# A minibinder against a GspE N-terminal domain

The binder covered a long loop, the end of a helix and the face of several strands on its target, a bacterial type II secretion system protein GspE N-terminal domain-containing protein. All structures were computed, and the changes in binding came from a model's assessment of each variant's interface rather than from experiments.

Target: MTIRRILKSQLGELLIEQGLVDQSQLDNALKIQKEKGGLIGEILVELGYAKEEDIAQALTAQYGFPYLPLSNYEINPDIISIVPARVARQYMFVPIDKIGNNLTIVMSNPLNVQAIEDVELLSGCNVQTFVSTSSDIKRVIEKYYKDKD

Starting binder: NFKDLLKELKEYAKNFQKLYEDIIKDEDIEDPEGLQESFYALIFDLQEILKEYDGLNEEEKEEFKKLYQKIVRLYAKIQYEFEIAEEKKEKKQ

Backbone model:
């Protein structure tokens, strides 16, 4: 059994455990998520309850996902084409490299096990997951997937 | 300063290249925590260089980019080899 299946609902609990948000802040963010959708980490940042860097560091420290700054990382267009722009935006990730049957992606929330499984099915690859901030991932998506609707 | 940080990045590349070569030669090397700690140290050095990136000349920027991408690719290769090795152990059990 992989740790990924256990963790689907646990980002909020991680952040409380680390002292980054309190239960009232998380409850408010969860209410907004239920009403409007979206990623819980992004909602917490938009509400001003958490910083993106703190969320990424908590995921790295607790679960061992390697943190990767995306500034000035150049991605081969052939790698970008493996994942449609819609899927990259929907799950907030970007593929950065492929080595054999191993696709390396960077996600803002690598605890989204369903997204990882969908990428594995779509690509036919095993997926390695790094973490970065939502802001960095959005910049990379816009850089490489612009002009795609 | 940039030259000292660049020297440390070159040492990471050398060490990761050697680890990769040892793994593919069927050396019995298993230190996932050591690899992870080495990668975290790498990320710290990268973030320090990135604070000064706009002040680098074009030759320094190109050298940094090539080295950065080489190191990340090596790390991904090593992680993949560890995953393959774990799958082989599970099938024998």
């Amino acid at each position: 059994m992989t740790i990924r299946r256990i963790l689907k609902s646990q980002l909020g609990e991680l952040l409380i455990e680390q002292g980054l948000v309190d239960q009232s802040q998380l409850d408010n963010a969860l209410k907004i998520q239920k009403e409007k959708g979206g990623l819980i980490g992004e909602i917490l940042v938009e509400l001003g309850y958490a910083k993106e860097e703190d969320i990424a560091q908590a995921l790295t420290a607790q679960y061992g996902f390697p943190y990767l700054p995306l500034s000035n990382y150049e991605i081969n267009p052939d790698i970008i084409s493996i994942v449609p722009a819609r899927v990259a935006r929907q799950y907030m990730f970007v593929p950065i490299d492929k080595i054999g049957n191993n696709l390396t992606i960077v996600m803002s929330n690598p605890l989204n096990v369903q997204a990882i499984e969908d990428v594995e099915l779509l690509s036919g690859c095993n997926v390695q997951t790094f973490v970065s901030t939502s802001s960095d991932i959005k910049r990379v998506i816009e850089k490489y997937y612009k002009d795609k609707d | 300063n940039f030259k000292d940080l660049l020297k440390e990045l070159k040492e990471y590349a050398k060490n990761f290249q050697k680890l990769y070569e040892d793994i593919i030669k069927d050396e019995d090397i298993e230190d996932p925590e050591g690899l992870q700690e080495s990668f975290y140290a790498l990320i710290f050095d990268l973030q320090e260089i990135l604070k000064e990136y706009d002040g680098l000349n074009e030759e320094e920027k190109e050298e940094f980019k090539k080295l950065y991408q080489k190191i990340v690719r090596l790390y991904a290769k090593i992680q993949y080899e560890f995953e393959i090795a774990e799958e082989k152990k599970e099938k024998k059990q």

Every replacement was made in the binder, on the current lead, which at first was the starting design.

## The target's loop from Gly64 to Glu74

Trial 1 combined Y53V, Q69H and V72M, and predicted affinity decreased. The original side chains had touched the target's Asn72 (from position 53), Tyr73 and Glu74 (from 69), and Leu68 and Tyr73 (from 72). The variant could not be placed reliably, leaving the cause unclear.

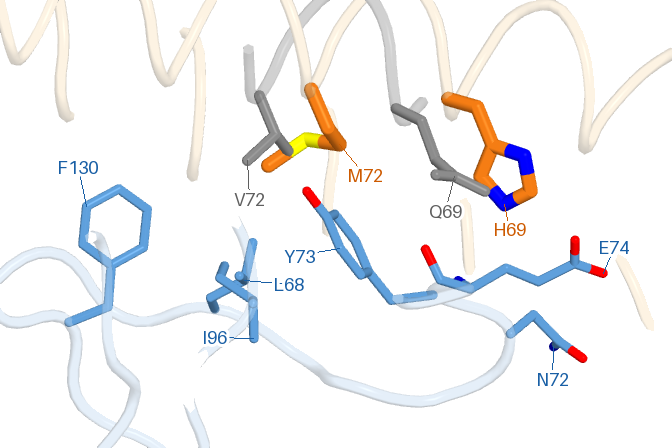
Q69H and V72M overlaid on the earlier pose near the target's Leu68, Tyr73 and Glu74, with old side chains gray, new ones orange and target residues blue. Here and below, any dashes link polar atoms that lie close in one sampled model; the discussion ignores those that don't recur across predictions.

Y40R and K65R, in trial 2, left predicted affinity essentially unchanged. Binder Tyr40 had hydrogen-bonded to the backbone of target Thr60, which arginine only grazed. Binder Arg65 preserved the positive charge and the salt bridge to target Glu74. The lead stayed.

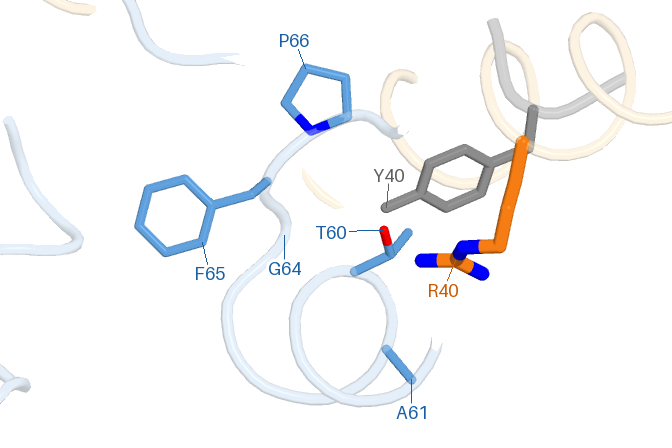
Y40R beside the target's Thr60 and Ala61.

Trial 3, L50R with K65N, was predicted to impair binding severely. Binder Leu50 had rested on target Pro69, and neutral asparagine could not reproduce the salt bridge to target Glu74. Either change might have mattered, but no dependable pose emerged.

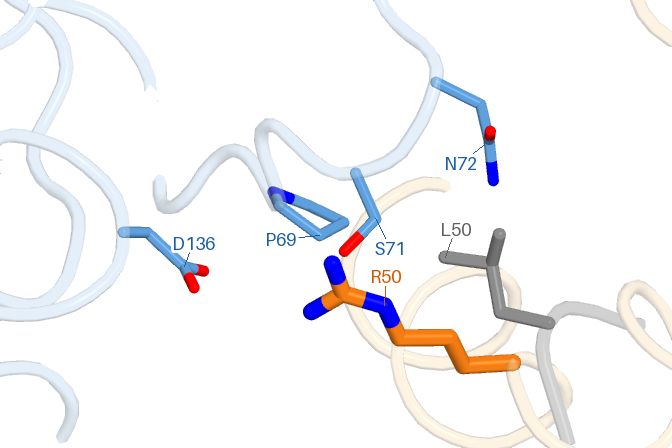
L50R overlaid on the earlier pose near the target's Pro69 and Asn72.

For L6I and F39L in trial 4, the predicted effect was negative. Binder Leu6 had no consistent target contact, whereas Phe39 lay against the target's Pro66 and Phe130. Losing that ring was a plausible cause, though the variant's placement was uncertain.

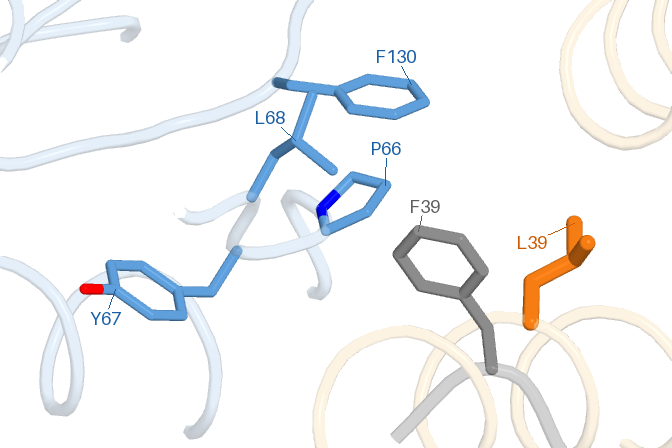
F39L overlaid on the earlier pose by the target's Pro66 and Phe130.

## The strands and the adjoining loop

Trial 5 introduced Q69K and Y80I, which were expected to enhance affinity greatly. Binder Tyr80 had touched target Asn102, and isoleucine also reached Ile99 and Gln128, suggesting that a compact, branched side chain suited these strands. Binder Lys69 stayed against target Tyr73 but lost the hydrogen bond to Glu74's backbone, while binder Val72 gained target Phe130. Both replacements were carried forward.

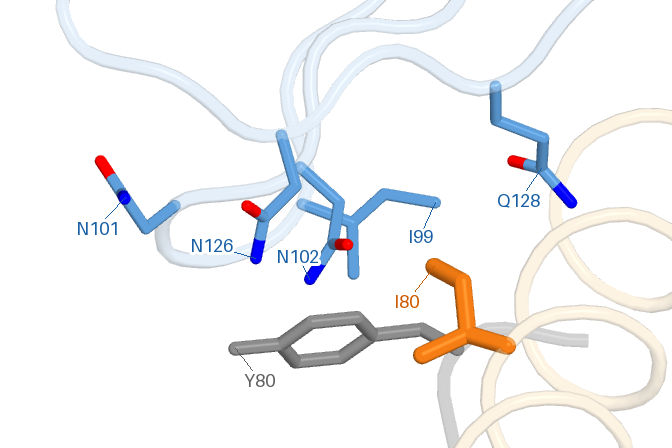
Y80I among the target's Ile99, Asn102 and Gln128.

With F39Y, Y75M and I80L in trial 6, predicted affinity decreased sharply. Binder Tyr39 kept target Pro66 but lost Phe130, and Met75 did the reverse. Binder Leu80 retained only target Asn102, hinting that side-chain shape mattered as well as hydrophobicity.

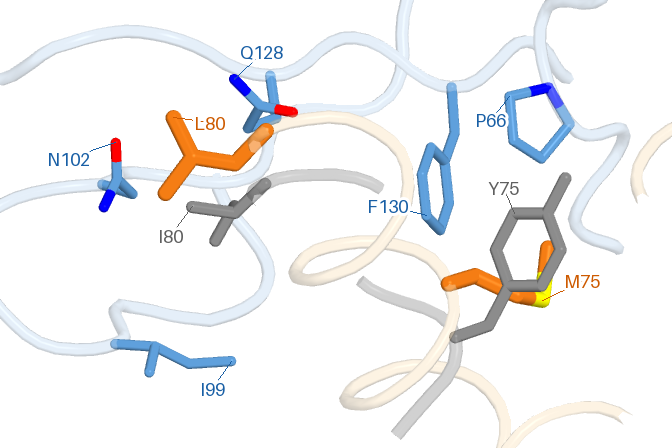
I80L and Y75M near the target's Pro66, Ile99, Asn102 and Phe130.

Trial 7 brought together F39Y, L50A and Y68F, and was predicted to improve binding. This time binder Tyr39 added a hydrogen bond to the backbone of target Tyr67, which phenylalanine's side chain could not supply. Binder Phe68 gave up its predecessor's bond to the backbone of target Pro69, but kept Leu68 and Tyr73 and added Asn72. Shortening binder Leu50 to alanine released target Pro69, which binder Gln47 now contacted. The trio became part of the current lead.

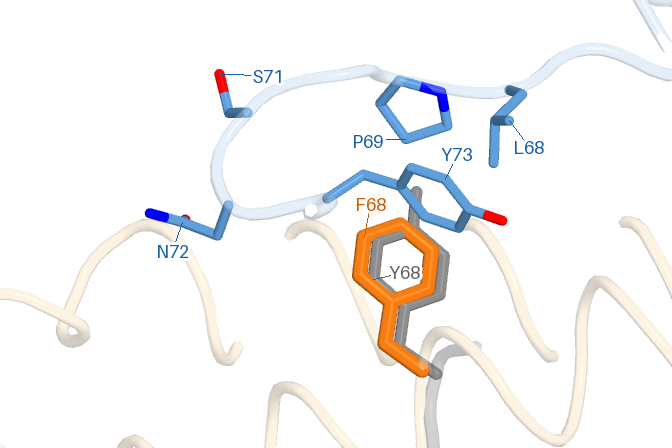
Y68F against the target's Leu68, Asn72 and Tyr73.

The predicted effect of Q47N, I78N and Q79M in trial 8 was strongly negative. The shorter binder Asn47 touched target Tyr67 instead of Pro69. Binder position 78 remained off the interface, and 79 still only brushed target Gln128. These small shifts did not explain so large a drop.

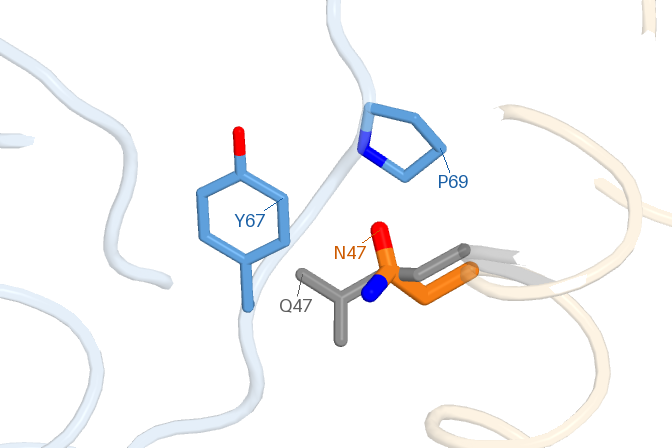
Q47N near the target's Tyr67 and Pro69, with the old binder overlaid on the new pose.

Trial 9, with Y53D, V72T and E86R, was expected to reduce affinity. Binder Asp53 lost tyrosine's contact with target Asn72, and Arg86 lost glutamate's faint one with target Met1. Binder Thr72 touched the target's Leu68, Tyr73 and Phe130 just as valine had, but its hydroxyl may have fitted poorly among those largely nonpolar side chains.

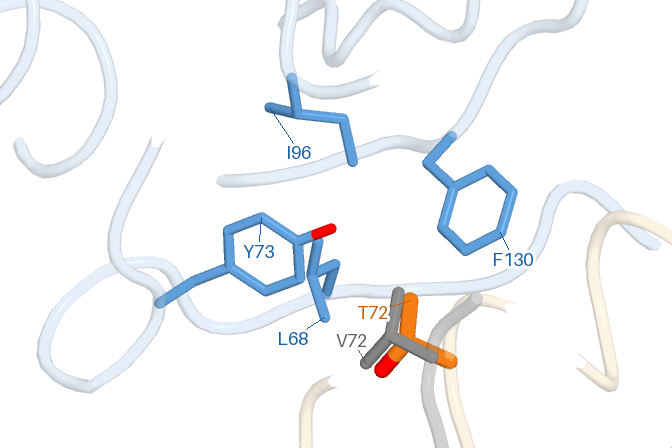
V72T amid the target's Leu68, Tyr73 and Phe130.

## Around the target's Pro66 and Tyr67

Y39L and F64L made up trial 10, and predicted affinity decreased steeply. Binder Leu39 lost both the packing on target Pro66 and the hydrogen bond to Tyr67, while Leu64 lost a marginal contact with target Asn72. The binder shifted, and its Glu62 came near the like-charged target Glu74.

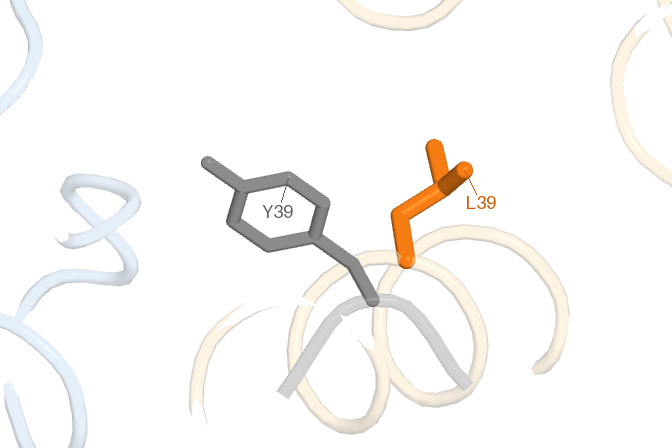
Y39L, with the old binder overlaid on the new pose and no target residue close enough to draw.

Trial 11 paired Y39L with F68Y and was predicted to impair binding heavily. Binder Tyr68 restored the hydrogen bond to target Pro69, but Leu39 again made no lasting contact, and binder Ile43 left the target's Tyr67 and Pro69. Since earlier leads had carried Tyr68, the leucine was the likelier cause.

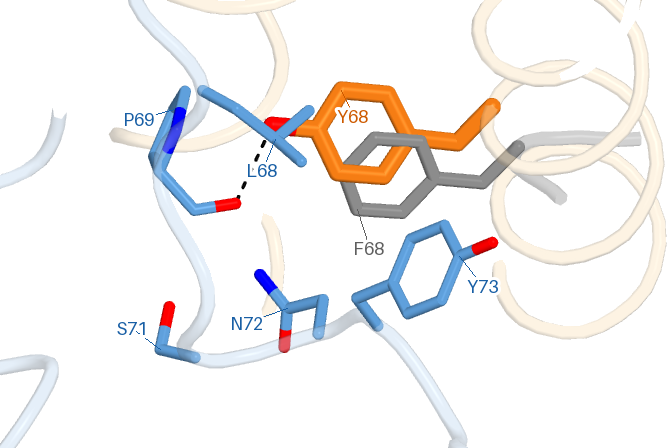
F68Y beside the target's Leu68, Pro69 and Tyr73.

In trial 12, the predicted effect of Y40H, K51D and K65R was positive. Binder Tyr40 had by now only skimmed the target. The smaller histidine settled against target Thr60 and Tyr67 and hydrogen-bonded to the latter's backbone, and binder Gln36 regained its bond to target Gly64. Binder position 51 stayed off the interface, and Arg65 kept the salt bridge to target Glu74. The contacts pointed to histidine, though it was never tested alone. All three replacements were retained.

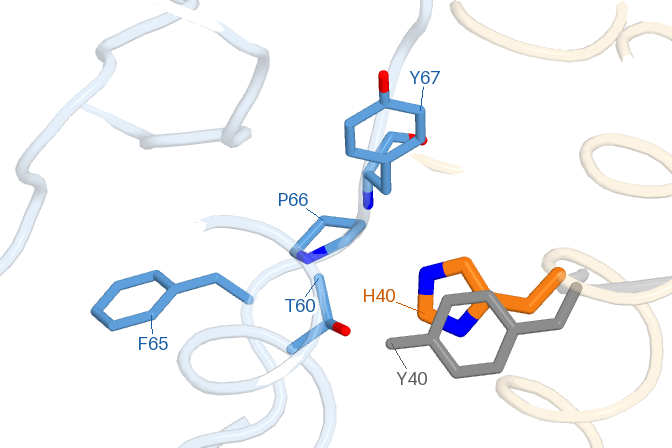
Y40H next to the target's Thr60 and Tyr67.

## From the target's Gly64 across to Phe130

Q36G and V72E, in trial 13, were expected to reduce affinity drastically, and the model found no trustworthy pose. Glycine removed the side chain that had bonded to target Gly64. Glutamate would have put a charge among the target's Leu68, Tyr73 and Phe130, probably at a high cost in lost hydration.

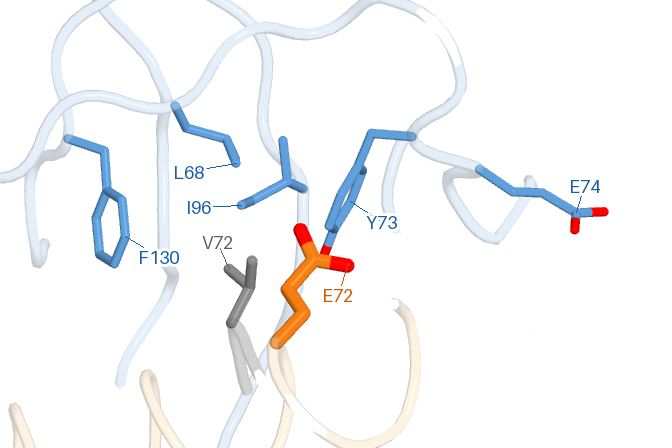
V72E overlaid on the earlier pose among the target's Leu68, Tyr73 and Phe130.

Trial 14 contained Y20F, Y39L and F44M, and predicted affinity decreased markedly. Binder position 20 remained away from the target, and Met44 picked up target Tyr67. That apparently could not make up for binder Leu39 losing the target's Pro66 and Tyr67, and binder Gln36 losing target Gly64.

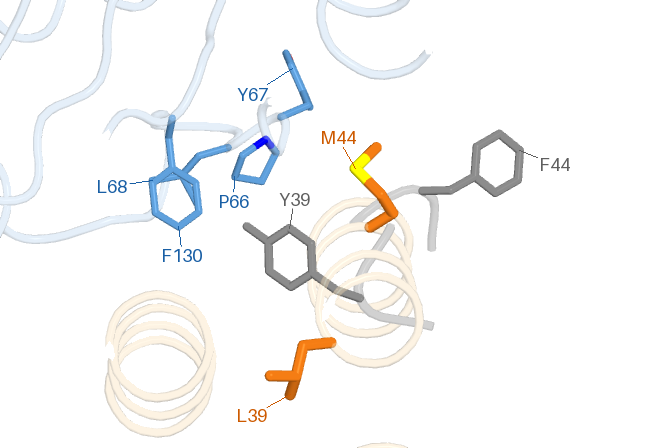
Y39L and F44M near the target's Pro66 and Tyr67.

For trial 15, with F64Y, V72A and A76L, the predicted effect was very negative. Binder Tyr64 made firmer contact with target Asn72. Binder Leu76 spread across the target's Ile99, Thr104, Gln128 and Phe130, but lost alanine's backbone hydrogen bond to Gln128. Binder Ala72 hardly reached the target's Leu68 and Tyr73, so extra bulk at 76 seemed a poor substitute for valine's fit.

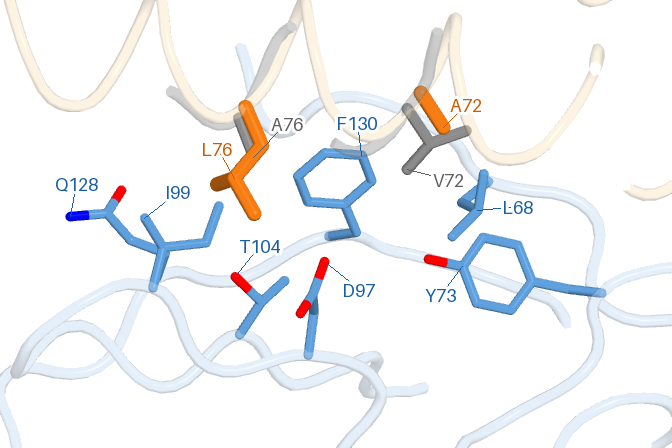
A76L and V72A facing the target's Leu68, Tyr73, Gln128 and Phe130.

Trial 16, combining Y53H, F68M and K69N, was predicted to impair binding. Binder His53 lost target Asn72, and Met68 kept Asn72 but lost Leu68 and Tyr73. Binder Asn69 matched lysine's contacts in the current lead, touching target Tyr73 and bonding to Glu74's backbone, so the changes at 53 and 68 were the more likely causes.

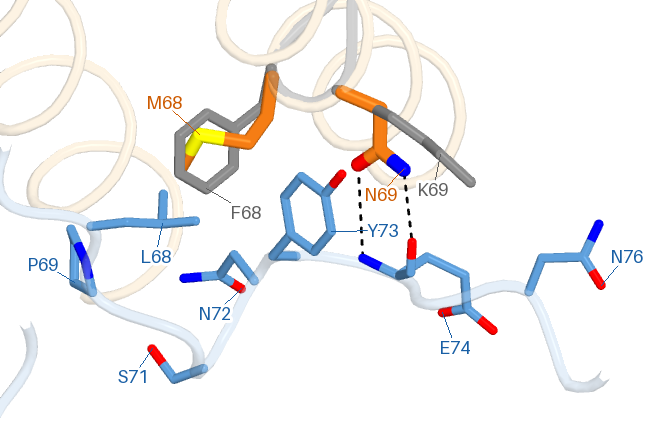
F68M and K69N along the target's Leu68, Asn72, Tyr73 and Glu74.

## The interface as a whole

The best design came from trial 12. It carried F39Y, Y40H, L50A, K51D, K65R, Y68F, Q69K and Y80I, and had a confidently modelled interface and far higher predicted affinity than the start.

Final binder: NFKDLLKELKEYAKNFQKLYEDIIKDEDIEDPEGLQESYHALIFDLQEIADEYDGLNEEEKEEFRKLFKKIVRLYAKIQIEFEIAEEKKEKKQ

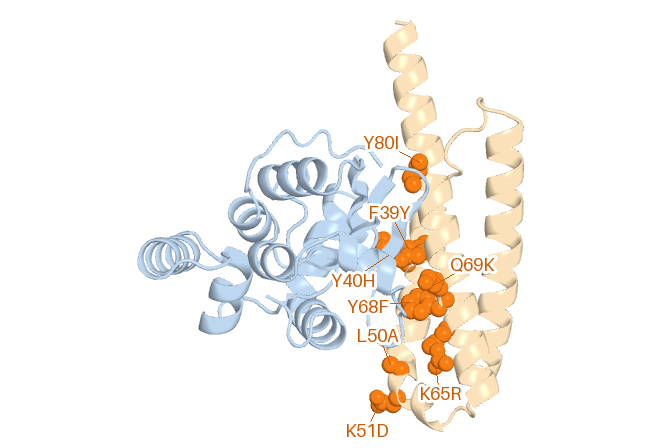
The final complex, with the target pale blue, the binder pale orange and side chains that differ from the start as orange spheres.

Because replacements always came in groups, the preferences at individual positions were inferences. Along the target's loop, the predictions favored binder side chains able to hydrogen-bond to the backbone: Gln36 to Gly64, Tyr39 and His40 to Tyr67, and Lys69 to Glu74. They also favored aromatic rings at binder positions 53, 68 and 75, facing the target's Asn72, Leu68/Tyr73 and Pro66/Phe130 respectively, with binder Ile43 and Gln47 covering target Pro69.

Branched nonpolar residues were preferred at binder position 72 (valine, against the target's Leu68, Tyr73 and Phe130) and at 80 (isoleucine, against its Ile99, Asn102 and Gln128). Positive charges at binder positions 65 and 73 complemented the target's Glu74 and Asp97.

The predictions argued most consistently against leucine at binder position 39 and against making Val72 smaller, larger, polar or charged. Variants that gave up Tyr53, or the positive charge at 65, also fared worse.